# Mutating a minibinder against a Roadblock/LAMTOR2 domain protein

Target, a Roadblock/LAMTOR2 domain-containing protein from Synechococcus elongatus: MPNIEGFPSSAGGLRLTSDDPEMMGWAMASIDTGAIVQTRSLAIAGRDSQGQTAFLVIDCERGEFGVVTVASERAVPADLPRLAAIAEVIGASVAASRRLAGTDRSDEPVRSSIGSIGLEVQTSGQGGAWLRLDGLEIRLGGLLMLQLLTELHGLIVRETHRSLETRNELEKAIVPPKPSTSAPHYR

Starting binder, 64 residues: MEEKESIRLFIEFEDATLEEQREELERILAQLREKAEDEGLSPRFRRQVRRIIVAIERILEAME

Here is the predicted structure of the unmutated complex.
């Protein structure tokens, strides 16, 4: 039985697939398609600095980006521009991981950060990344980093559409000034 | 399942049978249930933990 606690040389996990139920390992609740369109939140399971299960959480209902461990949590406000910036940092980490894996210099970390929210991402040549949010750390494997990027882009698209729908409803509620009321009387 | 407690969860297992995955999910679930009852943790934290609990419970149901 693989030991997820301590997460030693098993940092790269085995994902469940749809063609082998004995090997399924992610997203079972999230592929319940009836609720997915209305879900505005995402959790990715990873490991904290002590090897215990931790979760990266994106919560668009509250506008937050955070990390939940067994001992602590940290969340920062994250609006759509910040989520887009986070997606760029995650994308850079995925790209860096692919370059590092192809060289003998793969043990040197690559860092990216968003100082305004206190997020730092450190990519490893062994795959995956450490994400640090104001000192609270979570490690994600390389496959989950890619899944995170994919799901984050999807969230951003859906939340952008929601934001536009809200603006359209507000504009409908505002009555434009009537042009004809500006006519002065004439002689 | 309540709409505001719904969350999409992704988790990865290494070389694990379904029985091994179920055992690990149940271990994680026990830890999270303890956290959800810890009044020393903020209500925001406990809400997020409860959402993750529901997601894990649904995964376990799908593994039946």
């Amino acid at each position: 039985m693989p030991n997820i606690e301590g997460f030693p040389s098993s940092a790269g996990g085995l994902r469940l697939t749809s063609d082998d139920p004995e090997m399924m390992g992610w997203a079972m609740a999230s592929i319940d398609t009836g609720a997915i369109v209305q879900t505005r939140s995402l959790a990715i399971a990873g490991r904290d600095s002590q090897g215990q299960t931790a979760f990266l959480v994106i919560d668009c209902e509250r506008g937050e980006f955070g990390v939940v461990t067994v001992a602590s949590e940290r969340a920062v406000p994250a609006d759509l521009p910040r989520l887009a910036a986070i997606a760029e940092v995650i994308g850079a980490s995925v790209a860096a991981s692919r370059r590092l894996a192809g060289t003998d210099r793969s043990d040197e970390p690559v860092r990216s950060s968003i100082g305004s929210i206190g997020l730092e991402v450190q990519t490893s040549g062994q795959g995956g990344a450490w994400l640090r949010l104001d000192g609270l750390e979570i490690r994600l494997g390389g496959l989950l980093m890619l899944q995170l990027l994919t799901e984050l882009h999807g969230l951003i698209v859906r939340e952008t559409h929601r934001s536009l729908e809200t603006r359209n409803e507000l504009e409908k509620a505002i009555v434009p000034p009537k042009p004809s009321t500006s006519a002065p009387h004439y002689r | 399942m309540e709409e505001k407690e719904s969350i999409r969860l992704f988790i990865e297992f290494e070389d694990a049978t379904l029985e091994e995955q179920r055992e690990e999910l149940e271990r994680i679930l026990a830890q999270l249930r303890e956290k959800a009852e810890d009044e020393g943790l903020s209500p925001r934290f406990r809400r997020q933990v409860r959402r993750i609990i529901v997601a894990i419970e649904r995964i376990l149901e799908a593994m039946e």

The site centered on a face of target strands, including Ser41 to Ala45, Phe55 and Val68. The binder's N-terminal loop ran along target Ser41 to Ala45, making backbone hydrogen bonds, and its two helices lay over the neighboring surface. All structures and binding effects here were computed, not measured.

## Arginine 8 to isoleucine, glutamate 12 to arginine

According to the prediction, these loop mutations made the binder far worse at holding the target. Ile8 kept its backbone hydrogen bonds but lost arginine's salt bridge to target Glu151. Glu12 had rested against target Leu14, Leu143 and Leu144, whereas Arg12 found no lasting partner. Either loss could have mattered, and the starting binder remained the working design.

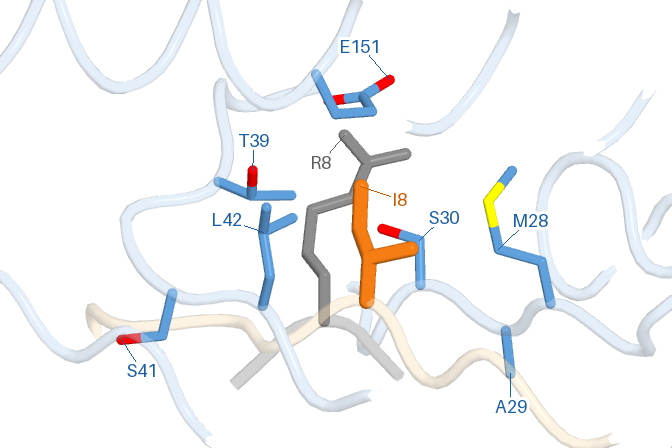
Arginine 8 to isoleucine near target Thr39, Leu42 and Glu151, with the old side chain gray, the new one orange and target residues blue. Only one of the repeated predictions is pictured each time, with dashes for its possible hydrogen bonds; some don't hold up in repeat predictions, and the text doesn't count them.

## Isoleucine 11 to glutamate, glutamate 20 to tyrosine

From what the model said, this pair likely diminished binding severely, and it was dropped. Loop residue Ile11 had touched target Ala45, while Glu20 in the first helix had no regular partner. Putting a charge at a nonpolar contact may have been costly, but the mutant could not be placed reliably enough to tell.

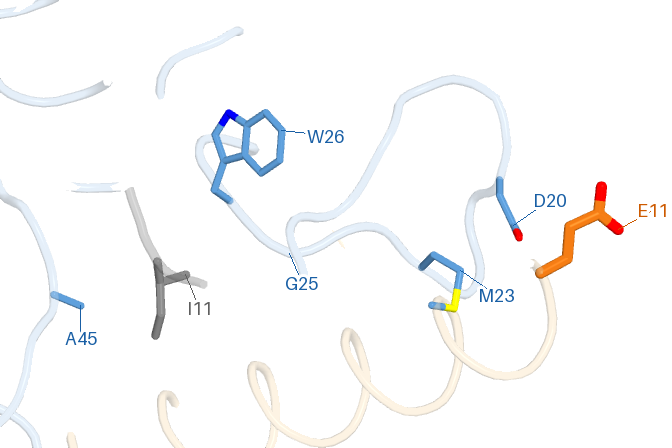
Isoleucine 11 to glutamate, overlaid on the earlier pose near target Trp26 and Ala45.

## Isoleucine 11 to valine, phenylalanine 13 to tryptophan

Predicted binding went down with these loop mutations, so neither was kept. Val11 preserved the contact with target Ala45. Phe13 had sat against target Gly25, but Trp13 only grazed Met24 and Ala27. The binder moved, and its Phe10 lost target Trp26 and Leu42. The bigger ring may have fitted poorly, though valine could also have contributed.

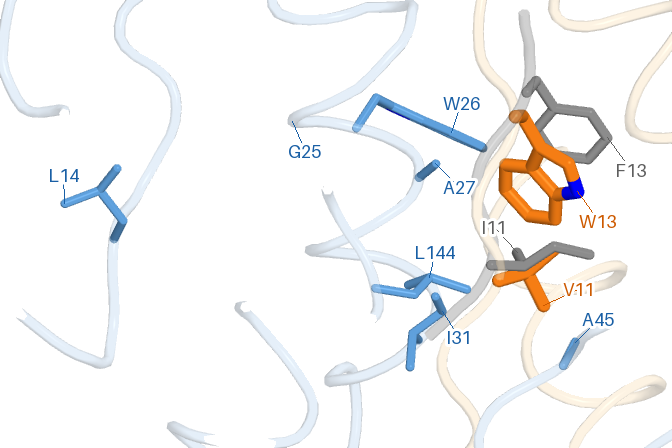
Isoleucine 11 to valine and phenylalanine 13 to tryptophan, near target Gly25, Ala27 and Ala45.

## Glutamate 14 to methionine

With methionine at this loop position, the binder was predicted to fall far short of the working design, which stood. Glu14 had only brushed target Gly12, and the mutant had no trustworthy placement. So faint a contact did not explain so large a drop.

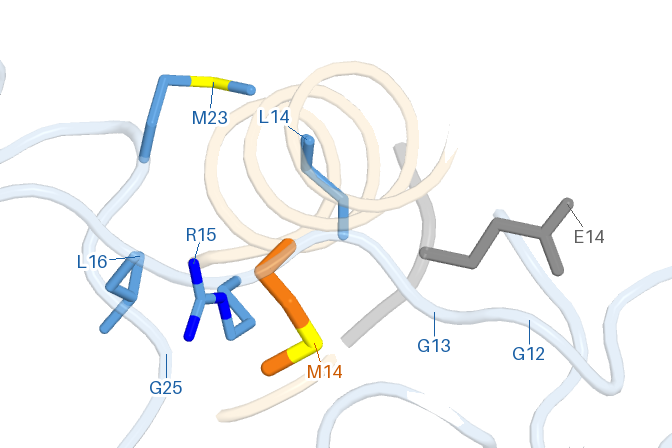
Glutamate 14 to methionine, overlaid on the earlier pose near target Gly12 and Arg15.

## Glutamate 12 to aspartate, phenylalanine 45 to methionine

The computed call was better, and this mutant became the working design. The shorter Asp12 kept target Leu144 and exchanged Leu14 and Leu143 for Trp26. In the second helix, Met45 kept target Val68 and Glu73 and swapped Ser72 for Ala75, perhaps because a flexible side chain fitted more easily than a ring.

As the binder shifted, its Ile28 reached target Phe55 and its Lys35 bonded to the backbone of target Thr69, while salt bridges from binder Arg44 and Arg51 to target Glu73 and Glu61 broke. Neither mutation could be credited alone.

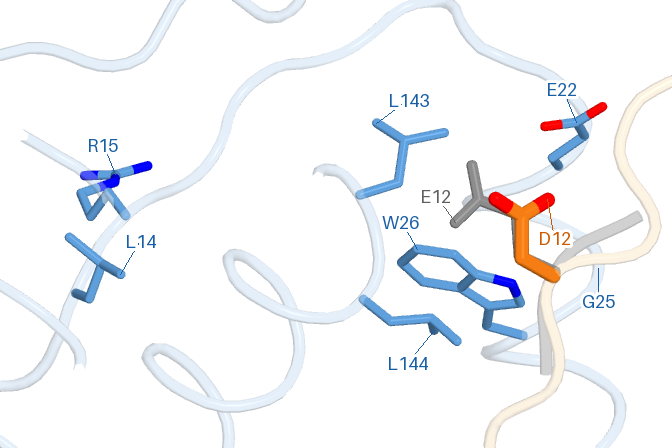
Glutamate 12 to aspartate near target Trp26, Leu143 and Leu144.

## Isoleucine 7 to methionine, leucine 41 to alanine

These loop mutations left the binder no better or worse at holding the target in the prediction, and were not adopted. Met7 covered target Ser41, Leu42 and Ala43 as isoleucine had. Ala41 gave up leucine's contact with target Glu73, but binder Ser42 and Arg44 picked up that glutamate, possibly compensating.

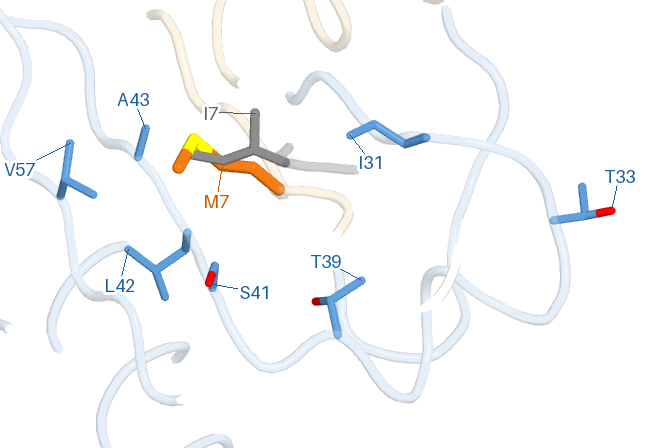
Isoleucine 7 to methionine beside target Ser41, Leu42 and Ala43.

## Isoleucine 59 to methionine

The model suggested this mutation likely had no effect on binding, so isoleucine stayed. This second-helix position had touched target Met28 and Ala29 at the start, but no longer did in the working design. Methionine found no stable contact either.

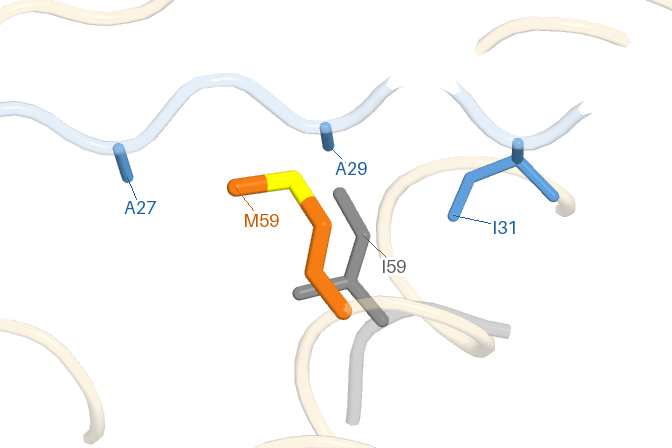
Isoleucine 59 to methionine near target Ala27, Ala29 and Ile31.

## Glutamate 2 to aspartate

Predicted binding stayed put, and so did the working design. Neither side chain engaged the target from this spot near the N-terminus, so shortening it while keeping the charge presumably changed little.

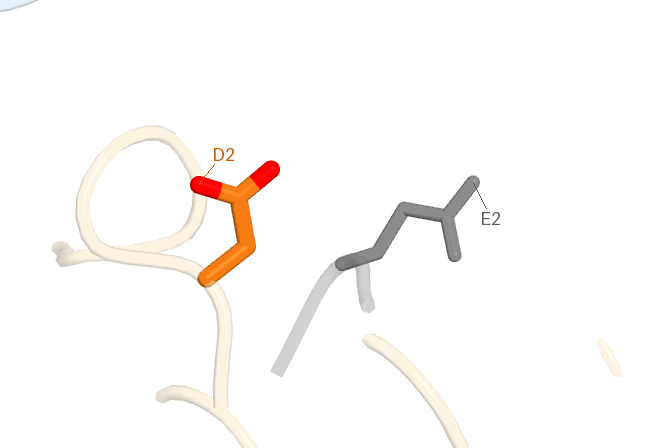
Glutamate 2 to aspartate, with the old binder overlaid on the new pose and no target residue close enough to draw.

## Lysine 4 to glutamine, arginine 8 to leucine

With both in place, the binder roughly matched the working design in the model, and neither was retained. Position 4 had no consistent partner either way. Leu8 lost the salt bridge to target Glu151, but escaped the like charge of target Arg158, added Ala29 and kept its backbone bonds. The bridge thus looked dispensable, casting suspicion on Arg12 in the first mutant.

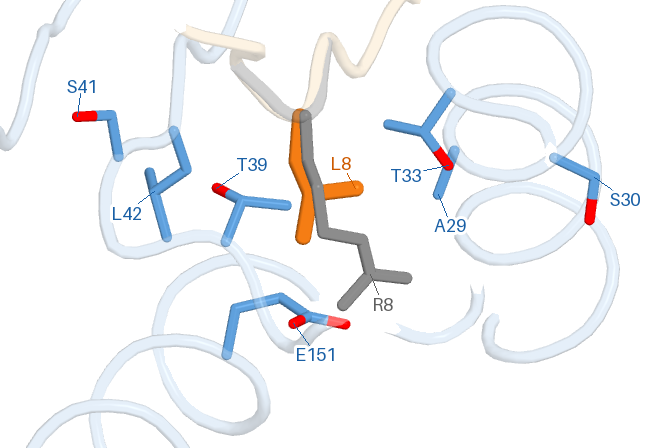
Arginine 8 to leucine near target Ala29, Thr39, Leu42 and Glu151.

## Leucine 32 to alanine

The computed call was no difference, and leucine stayed. Leu32 in the first helix had leaned on target Phe55, which alanine could not reach. Binder Arg8 and Lys35 also lost interactions, and the contacts did not reveal why all this was tolerated.

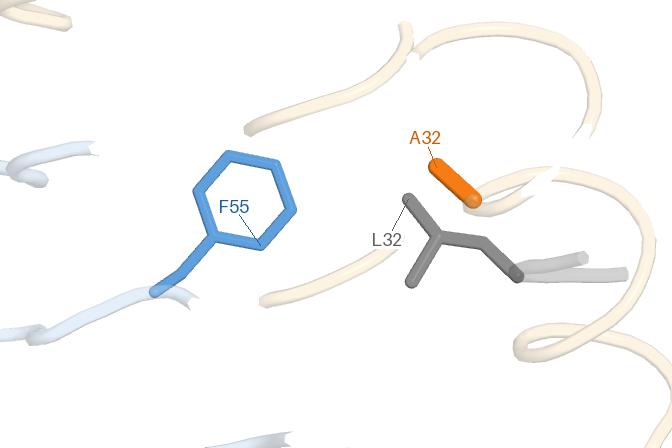
Leucine 32 to alanine beside target Phe55.

## Methionine 45 to arginine

According to the prediction, this mutation made the binder worse at holding the target, and it was rejected. Arg45 still touched target Glu73, though without a salt bridge, and lost Val68 and Ala75. Binder Gln48 also came off target Val57. Since both phenylalanine and methionine had reached target Val68, this patch seemed to prefer a nonpolar side chain.

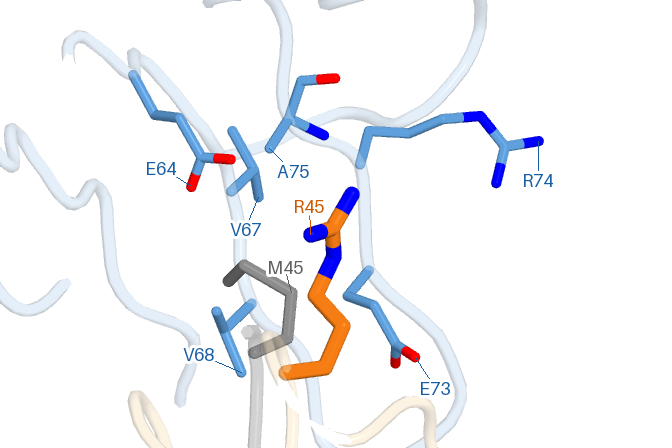
Methionine 45 to arginine near target Val68, Glu73 and Ala75.

## Isoleucine 7 to tryptophan, glutamate 24 to tyrosine

By the model's account, this pair likely diminished binding sharply, so it was discarded. Trp7 kept target Ser41 but lost Leu42 and Ala43, suggesting it was too bulky where isoleucine and methionine had fitted. In the first helix, Tyr24 replaced a salt bridge to target Arg47 with a plain contact, and hydrogen bonded to target Thr53. Either change could have been responsible.

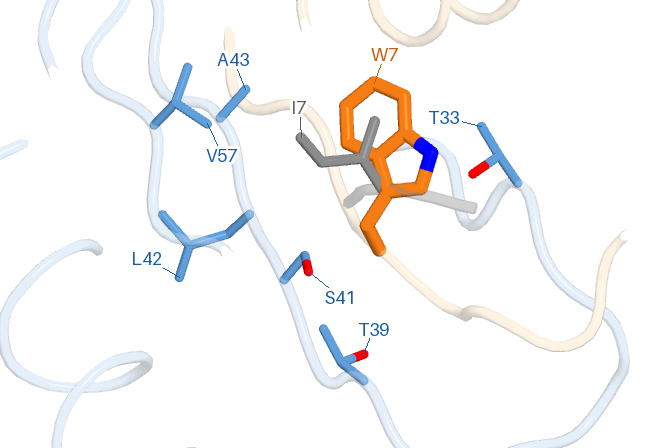
Isoleucine 7 to tryptophan beside target Ser41, Leu42 and Ala43.

## Leucine 9 to isoleucine

Modeled binding held steady, and leucine was retained. Leu9 had nestled from the loop against target Ala43 and Phe55, while Ile9 only skimmed those and Ala29. The looser fit carried no clear penalty, perhaps because the residue stayed nonpolar.

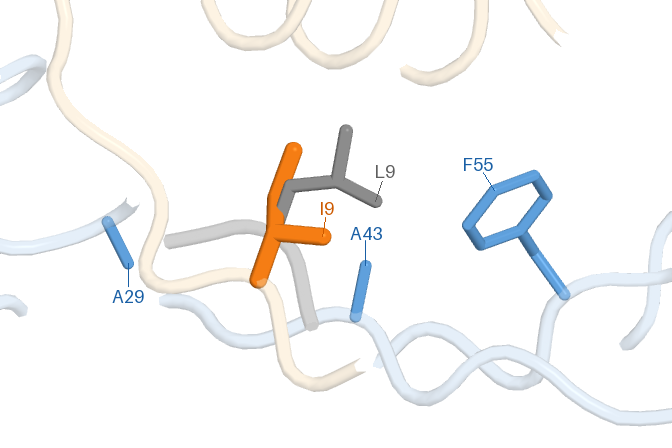
Leucine 9 to isoleucine near target Ala29, Ala43 and Phe55.

## Arginine 8 to proline

With proline in place, the binder was predicted to outperform the working design, and it took over that role. Pro8 kept target Thr39 and the backbone bond to Ala43. It lost target Leu42, the Glu151 salt bridge and, having no amide hydrogen, the bond to Ser41. Relief from target Arg158 seemed an insufficient explanation, since leucine had offered that too. Proline may instead have stiffened the loop in a suitable shape.

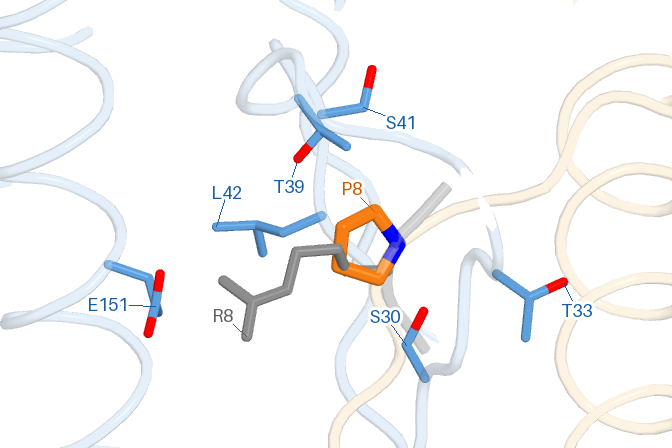
Arginine 8 to proline near target Thr39, Ser41 and Glu151.

## Proline 8 to valine, alanine 62 to isoleucine

The computed call was worse, so the working design stood. Val8 regained target Leu42 and the backbone bond to Ser41, while binder Val49 lost target Val68. Position 62, late in the second helix, stayed off the target. The result fitted a benefit from proline's rigidity, but Ile62 could not be excluded as the cause.

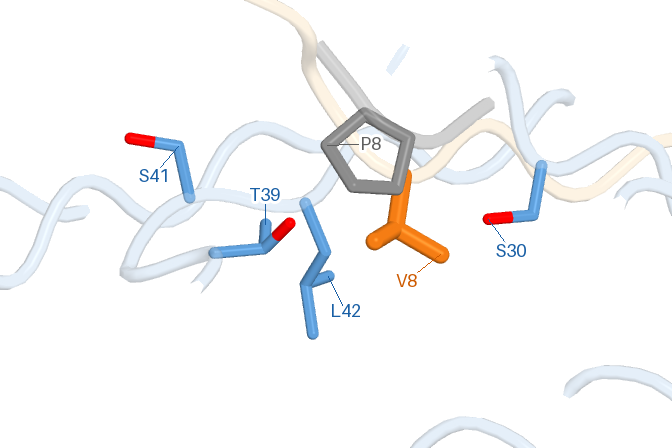
Proline 8 to valine near target Thr39, Ser41 and Leu42.

## What the predictions favored

The best design overall carried arginine 8 to proline, glutamate 12 to aspartate and phenylalanine 45 to methionine. It was predicted to bind far better than the start, with a confidently modeled interface.

Final binder: MEEKESIPLFIDFEDATLEEQREELERILAQLREKAEDEGLSPRMRRQVRRIIVAIERILEAME

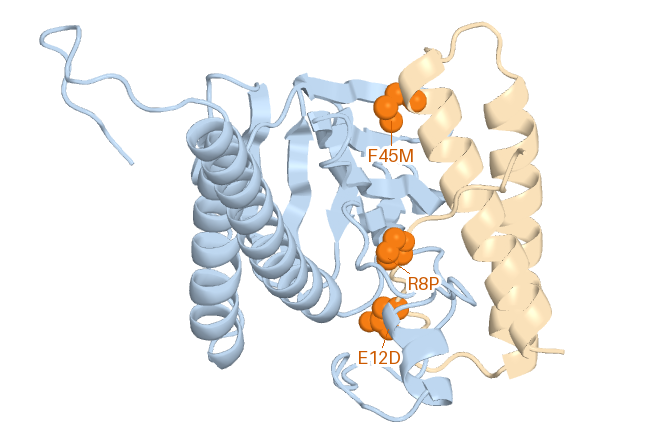
The final complex, with the target pale blue, the binder pale orange and side chains that differ from the start as orange spheres.

The predictions favored a nonpolar stretch at binder positions 7 to 11, with Pro8 and Phe10 bonded through the backbone to target Ala43, and Phe10 also to Ala45. Medium-sized side chains suited positions 7 and 9. Asp12 beside target Leu144 and Met45 over target Val68 and Ala75 were favored as a pair.

Binder Ile28 and Ile52 covered target Phe55, while Glu24, Lys35 and Arg51 paired with target Arg47, Glu73 and Asp59, though none was tested alone. Positions 2, 32 and 59 tolerated the substitutions tried.

The clearest things to avoid were methionine at 14 and arginine at 45. Tryptophan at 7 or 13, glutamate at 11, arginine at 12 and tyrosine at 24 were also suspect, but each was seen only alongside another mutation.